# Reshaping a nanobody against ribosomal protein uL24

The target is uL24, a protein of the large ribosomal subunit, from an unclassified member of Candidatus Dependentiae. The sequence used here may represent a single domain.

Target sequence: MKMKKNDLVVVVSGDDKGKTGPIIDVSSKKGKVKVQNVGVAVRHARARRQGETSGIRKQERWIDASNVKKIEQ

The site combines strand residues, including Asn6, Leu8, Val10 and the stretch from Gly18 to Pro22, with loop residues: Val12, Lys17, Gln36, Asn37 and the end of the chain, Ile71 to Gln73. The binder is a nanobody of 123 residues, numbered sequentially along its chain.

Starting nanobody: QVQLVESGGGLAKPGGSLRLSCVATGTLYKHYDAGWYRQAPGKDRELVAEIGVLGVTNYADSVKGRFTISRDDAKNAVYLQMSDLKSEDTAVYYCNIDVWRRVRGRPEYFEYWGQGTRVTVSS

The two are predicted to dock like this:
Amino acid sequence: MKMKKNDLVVVVSGDDKGKTGPIIDVSSKKGKVKVQNVGVAVRHARARRQGETSGIRKQERWIDASNVKKIEQ
Amino acid sequence: QVQLVESGGGLAKPGGSLRLSCVATGTLYKHYDAGWYRQAPGKDRELVAEIGVLGVTNYADSVKGRFTISRDDAKNAVYLQMSDLKSEDTAVYYCNIDVWRRVRGRPEYFEYWGQGTRVTVSS
Repeated sequence: MKMKKNDLVVVVSGDDKGKTGPIIDVSSKKGKVKVQNVGVAVRHARARRQGETSGIRKQERWIDASNVKKIEQ
Repeated sequence: QVQLVESGGGLAKPGGSLRLSCVATGTLYKHYDAGWYRQAPGKDRELVAEIGVLGVTNYADSVKGRFTISRDDAKNAVYLQMSDLKSEDTAVYYCNIDVWRRVRGRPEYFEYWGQGTRVTVSS
């Protein structure tokens, strides 16, 4: 598998088709990648005080590497 | 720098049509997401339509079947064809372009907005 962290990719099939972002993690043994903001499960984190960044925690899901294509830009 | 210039807004009657245009100046790579948002007085800005890489579109339920988003990458332009206009479509419409690109070898996310074009639908 030729994918590595920080490769910029586009999702070419599935529910996230057309989304772009950098690869943030690679599992060579499973043939899967995580792409920033793709396949996101949202976990709410409460804003606790003024000035603190309010956290909706987004957790990317593993997607099949065959569902992404490397792009250059 | 990328700047977005919107045009095509104005006054329309119910049932009428308008076509909004958004032209990007500067260098824009083709793998971008584009959309139209709108904001009526006293309301939050809401998504109207978006068009992504590979031409995948998404529409708000309130405009589905009436509005069509399109893009012309040769002109760096994004369009919103609005048909069967209703009074609830009255708002300022904003063009948005989001793009990932490398800066000094690192991917960075850029978000561009136009200044808005007003659409008024009144009987």

At the outset, the binder's CDR1 meets the end of the target chain through Tyr29 and His31. In CDR2, Val53, Leu54 and Val56 cover the target's Val10, Val12, Lys17, Gly18 and Thr20. In CDR3, Trp100 lies across the strands, Arg102 links the target's Asn6 and Gln73, and Pro107 rests against Asn6 and Pro22.

Every structure and outcome here is computed, with effects judged by comparing predicted interfaces, and none is measured. Each trial makes one change to the working design, the best nanobody so far, and is compared with it.

## CDR2 opposite the target's Gly18

Trial 1 makes the change G52L in CDR2, and predicted affinity increases. The binder's Gly52 has no lasting contact with the target, whereas Leu52 reaches the target's Gly18. Its neighbours gain too, with Val53 now meeting Gly18 and Leu54 meeting the target's Val10. A glycine on the target leaves its backbone exposed, so a nonpolar side chain can lie close against it, and leucine probably fills space that was empty. G52L enters the working design.

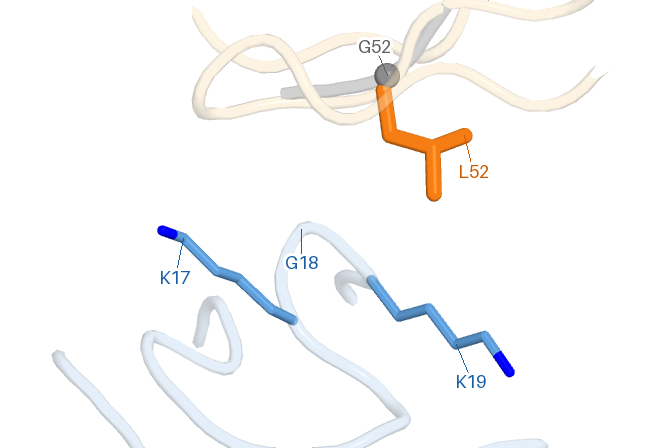
G52L beside the target's Lys17, Gly18 and Lys19, with the old side chain in gray, the new one in orange and target residues in blue. Dashes in these pictures mark polar contacts in a single prediction; only those that persist from model to model count as bonds in the text.

## CDR3 across the strands and the end of the target chain

In trial 2, W100S in CDR3 is predicted to impair binding. The binder's Trp100 covers the target's Leu8, Thr20, Gly21, Pro22 and Gln36. It also hydrogen bonds to the backbone of Thr20, while its own backbone bonds to Gln73. With serine, the model cannot place the nanobody reliably, so there are no new contacts to describe. The likely explanation is that a small hydroxyl side chain cannot replace an indole, which offers both a broad flat face and a hydrogen bond donor. Trp100 stays.

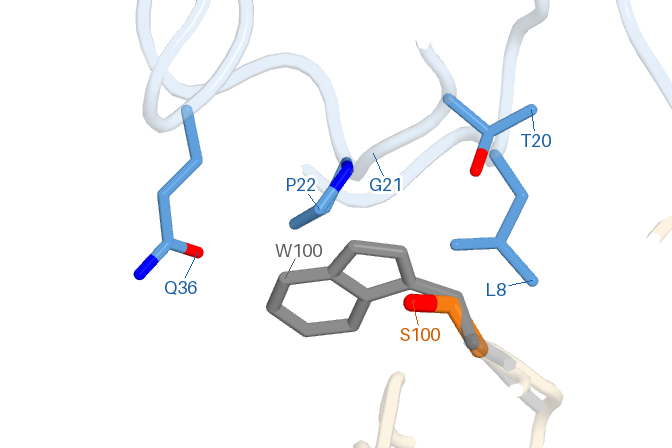
W100S with the target's Leu8, Thr20, Gly21, Pro22 and Gln36.

Trial 3 tests R102P, further along the same loop, and predicted affinity decreases. The binder's Arg102 donates a hydrogen bond to the backbone of the target's Asn6 and pairs, backbone to backbone, with Gln73. Pro102 merely leans against Gln73. The nanobody shifts on the target, and its His31 loses both its hydrogen bonds to Gln73 and its packing there. Proline has no amide hydrogen and restricts the main chain, either of which could disrupt the pairing. The change is discarded.

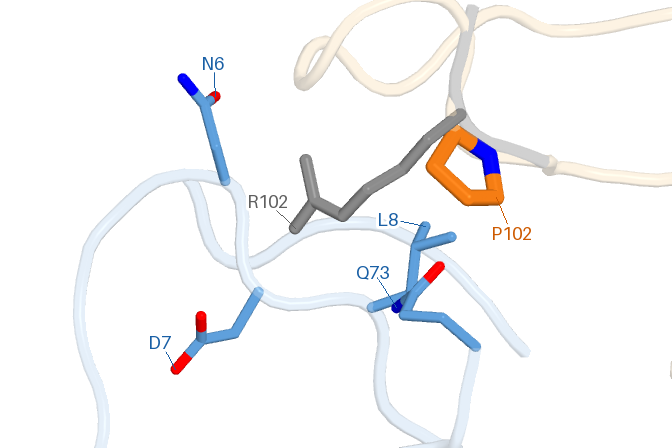
R102P with the target's Asn6, Asp7, Leu8 and Gln73.

With R101Y in trial 4, predicted affinity is essentially unchanged. The binder's Arg101 only grazes the target's Leu8 and Gln73, and tyrosine does the same. Although it sits between closely engaged residues, this side chain appears to contribute little to the interface, whether charged or aromatic. The working design keeps arginine.

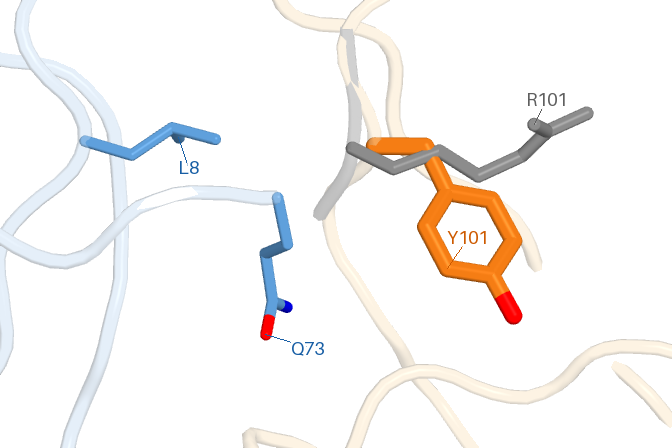
R101Y near the target's Leu8 and Gln73.

## The CDR2 contact with Gly18

Trial 5 brings L52M, which leaves the nanobody about as likely to bind, by the model. Where the binder's Leu52 sits against the target's Gly18, the more flexible methionine brushes Lys17, Gly18 and Lys19. The binder's Leu54 also loses its contact with the target's Val10. The looser fit has no evident cost, which suggests that nonpolar bulk matters more here than exact shape. Leucine is retained.

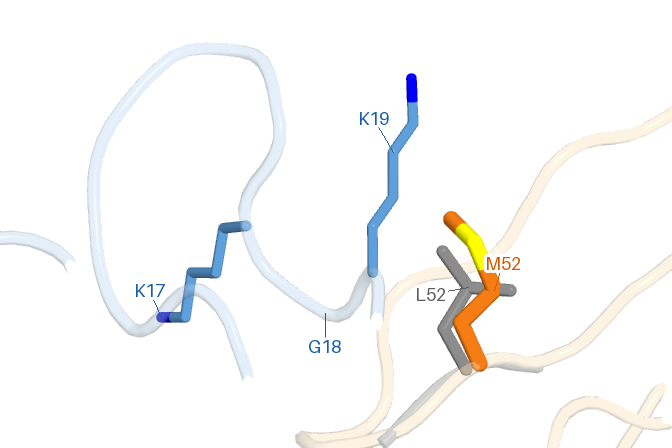
L52M beside the target's Lys17, Gly18 and Lys19.

## CDR3 around Asn6 and Leu8

R101K, in trial 6, has no appreciable effect on predicted binding. Lysine preserves the positive charge and the faint contact with the target's Gln73, but no longer reaches Leu8 as the binder's Arg101 does. Together with the tyrosine result, this marks position 101 as peripheral. The change is not adopted.

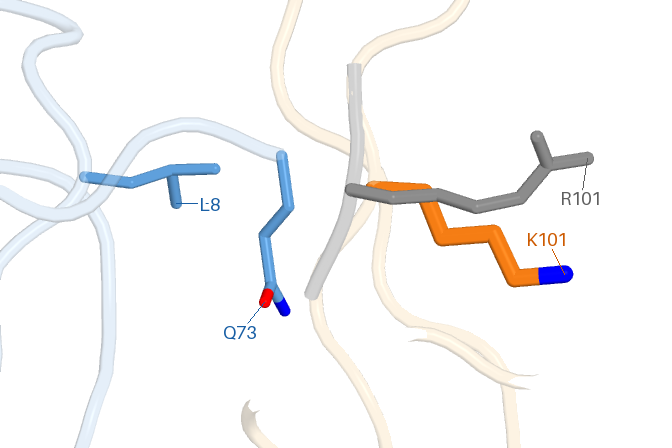
R101K near the target's Leu8 and Gln73.

In trial 7 the change is P107I, and predicted affinity holds level. In the working design, the binder's Pro107 touches the target's Asn6, Leu8 and Pro22, and isoleucine keeps the latter pair. The backbone of the binder's Gly105 gains a hydrogen bond to Asn6, but His31 loses one to the target's Gln73 and Val53 parts from Gly18. A branched aliphatic group suits this nonpolar patch, yet the gains and losses seem to cancel. Proline remains for this step.

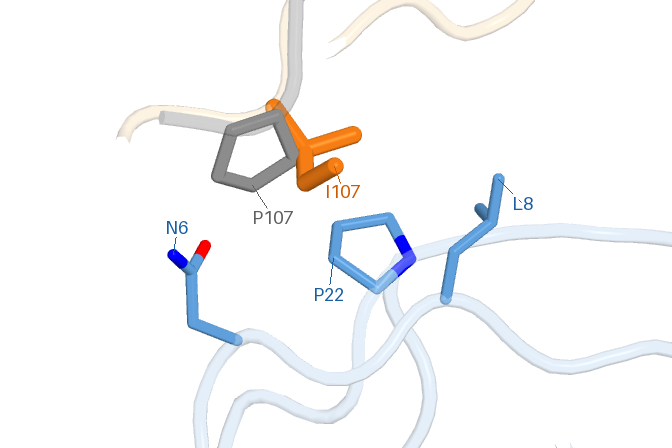
P107I with the target's Asn6, Leu8 and Pro22.

Trial 8 reverses a charge with R102E, and the model predicts much the same binding. The binder's Glu102 gives up arginine's hydrogen bond to the backbone of the target's Asn6, but preserves the main-chain pairing with Gln73. The comparison with proline is useful: both lose the Asn6 bond, while only proline loses the pairing and lowers predicted affinity. I infer that the backbone is what counts at this position. Arg102 is kept.

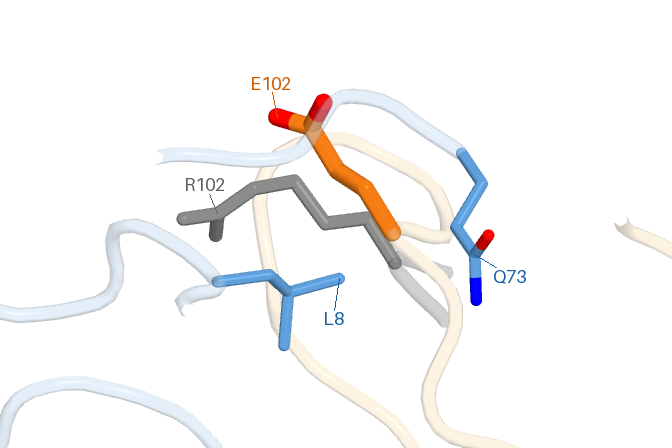
R102E near the target's Leu8 and Gln73, with the old binder laid onto the new pose.

## CDR2 and CDR1 beside Gly18

For L52F, trial 9, predicted affinity is again about the same. The binder's Phe52 lies against the target's Gly18 just as leucine does. Around it, Val53 and Trp100 stop packing against the target's Thr20, and Leu54 comes away from Val10. The ring may displace its neighbours a little, though without a net penalty. Leucine, methionine and phenylalanine all serve comparably, and the working design continues with leucine.

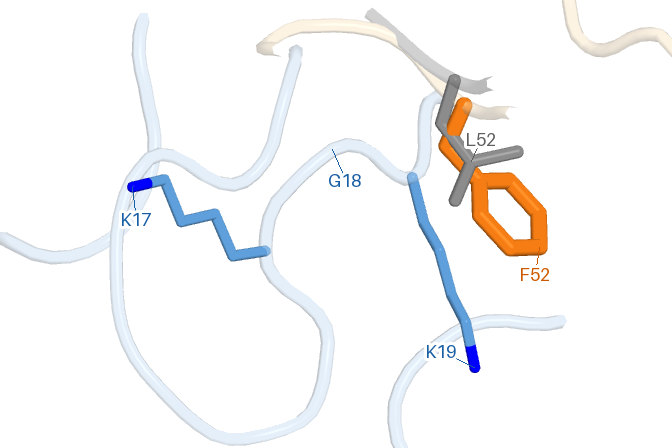
L52F beside the target's Lys17, Gly18 and Lys19.

Trial 10 introduces D33A in CDR1, which is predicted to improve binding. The binder's Asp33 only skims the target's Gly18, and alanine makes no consistent contact. Trp100 actually loses its hydrogen bond and packing with the target's Thr20, so the contacts do not explain the gain. One possibility is that a carboxylate at the margin of the interface is partly shielded from water without finding a partner, and removing it spares that cost. D33A is carried forward.

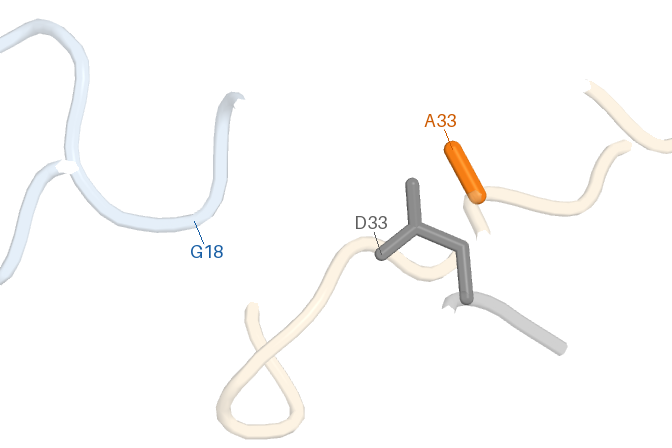
D33A near the target's Gly18.

## CDR3 over Leu8 and Pro22

After P107F in trial 11, the nanobody is more likely to bind, by the model. Like proline, the binder's Phe107 covers the target's Leu8 and Pro22, but its backbone now hydrogen bonds to Asn6, which proline only touches. Gly105 also bonds to Asn6, and Trp100 recovers its packing and hydrogen bond at Thr20. In exchange, His31 loses a hydrogen bond to the target's Gln73, Arg102 loses its bond to Asn6, and Val53 leaves Gly18.

Removing proline is probably not the whole explanation, since isoleucine does that too, and gains the Gly105 bond, with no predicted benefit. An aromatic ring may fit better over Leu8 and Pro22 and position the backbone for its own bond to Asn6. The comparison is imperfect, because isoleucine was tried with Asp33 still present. P107F joins the working design.

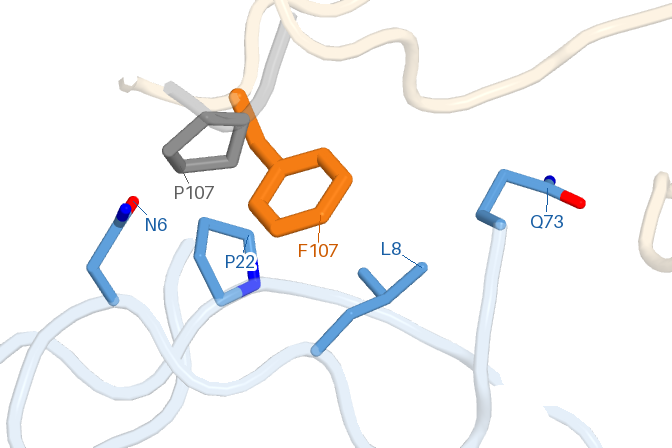
P107F with the target's Asn6, Leu8, Pro22 and Gln73.

## The rim of the interface

Trial 12 is A33Y in CDR1, and predicted affinity hardly moves. Neither alanine nor the much larger tyrosine holds a contact with the target. There is evidently room at the binder's position 33, and the result fits the idea that the earlier gain comes from losing aspartate more than from alanine's small size. Alanine stays in place.

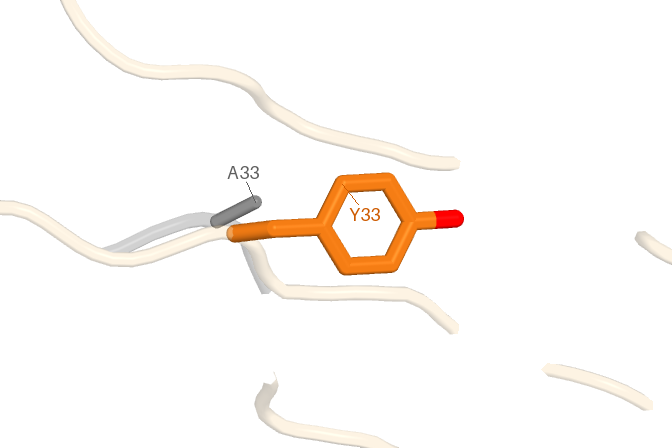
A33Y, with no target residue close enough to be drawn.

The CDR1 change Y29M, in trial 13, is neutral for predicted binding. By this stage the binder's Tyr29 has only a glancing contact with the target's Gln73, and methionine settles more closely against it. Extra nonpolar contact with a polar residue at the end of a chain may simply be worth little. Tyrosine is retained.

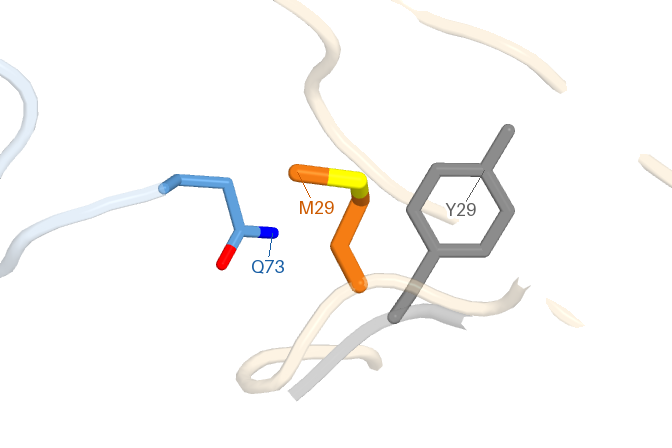
Y29M near the target's Gln73, with the old binder laid onto the new pose.

In trial 14, G105D in CDR3 makes no real difference to predicted affinity. The backbone of the binder's Gly105 hydrogen bonds to the target's Asn6, whereas aspartate only just reaches that residue. The bond therefore looks dispensable, in agreement with P107I, where it appears without any net gain. The working design keeps glycine.

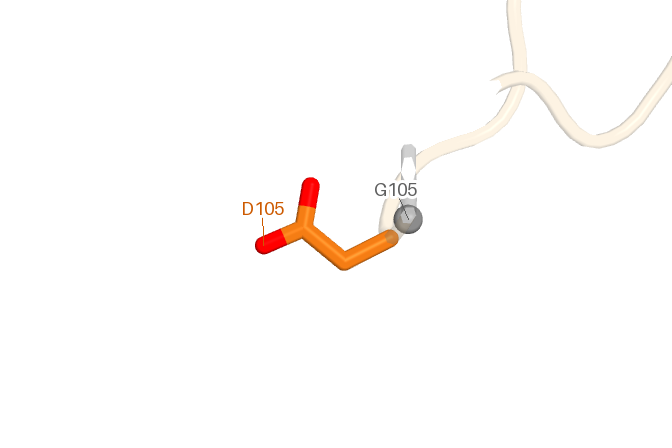
G105D, with no target residue close enough to be drawn.

Trial 15 makes V56I in CDR2, and the model finds binding about equally likely. The binder's valine and isoleucine both rest against the target's Lys17, whose aliphatic stem is a reasonable partner for either. The added carbon finds nothing new to touch, and valine stays.

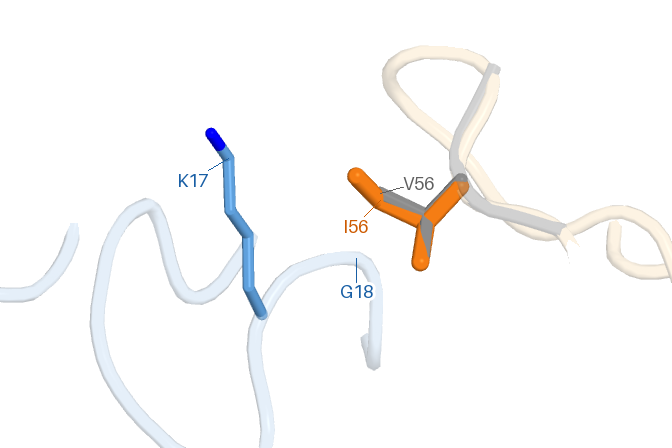
V56I beside the target's Lys17 and Gly18, with the old binder laid onto the new pose.

With A33P in CDR1, trial 16, predicted affinity decreases sharply. The binder's Pro33 has no more contact with the target than alanine has, and the damage appears elsewhere. His31 loses its packing and backbone hydrogen bond with the target's Gln73, and Trp100 loses its backbone bond to the same residue. Val53 regains the target's Gly18, but that does not compensate. Since tyrosine is tolerated here, bulk is an unlikely cause. Proline more probably distorts the main chain that positions CDR1 and the adjacent CDR3. The change is rejected.

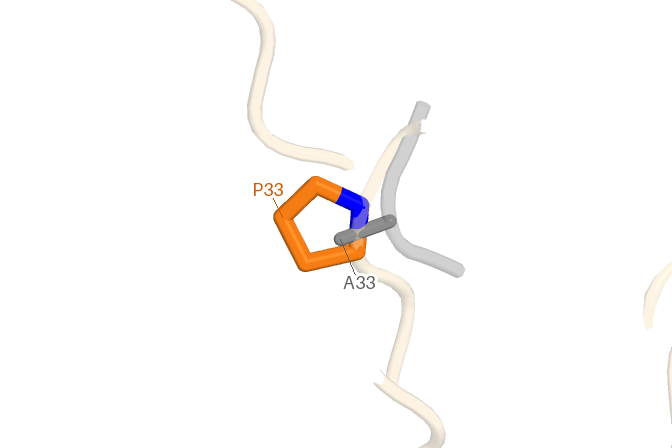
A33P, with no target residue close enough to be drawn.

## The assembled interface

The best design overall is the one from trial 11, carrying G52L, D33A and P107F. Its predicted affinity is far higher than that of the starting nanobody, although the modelled interface is only moderately confident.

Final nanobody: QVQLVESGGGLAKPGGSLRLSCVATGTLYKHYAAGWYRQAPGKDRELVAEILVLGVTNYADSVKGRFTISRDDAKNAVYLQMSDLKSEDTAVYYCNIDVWRRVRGRFEYFEYWGQGTRVTVSS

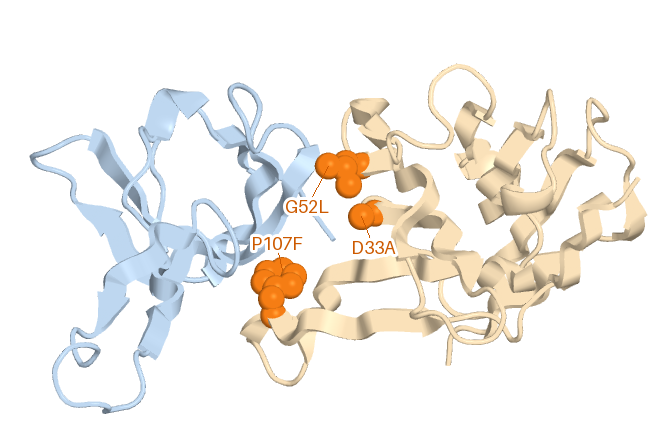
The whole final complex, with the target in pale blue, the binder in pale orange and the side chains that differ from the start as orange spheres.

## What the target wants from a binder

The predictions favor a broad aromatic side chain at binder position 100. Tryptophan there spans the target's Leu8, Thr20 to Pro22, Gln36 and Asn37, and hydrogen bonds to the Thr20 backbone. Beside it, phenylalanine is the best residue tried at 107, covering Leu8 and Pro22 while its backbone bonds to Asn6.

Over the target's Gly18, they favor a sizeable nonpolar residue at binder position 52, whether leucine, methionine or phenylalanine. The aliphatic residues at 53, 54 and 56 extend that surface over Val10, Val12, Lys17 and Thr20, with Val53 also pairing with the Gly18 backbone in the final model.

The target's Gln73 appears to want main-chain partners, which the binder's Lys30, His31 and Trp100 supply in the final model, while His31 also engages Ile71 and Glu72. Binder positions 29, 101 and 105 tolerate the substitutions tried, and 102 accepts either charge.

The predictions argue against shrinking Trp100 to serine, leaving glycine at 52 or keeping aspartate at 33, where alanine or tyrosine does better. They also disfavor proline at 102 and especially at 33, both of which cost the binder hydrogen bonds to the target's Gln73.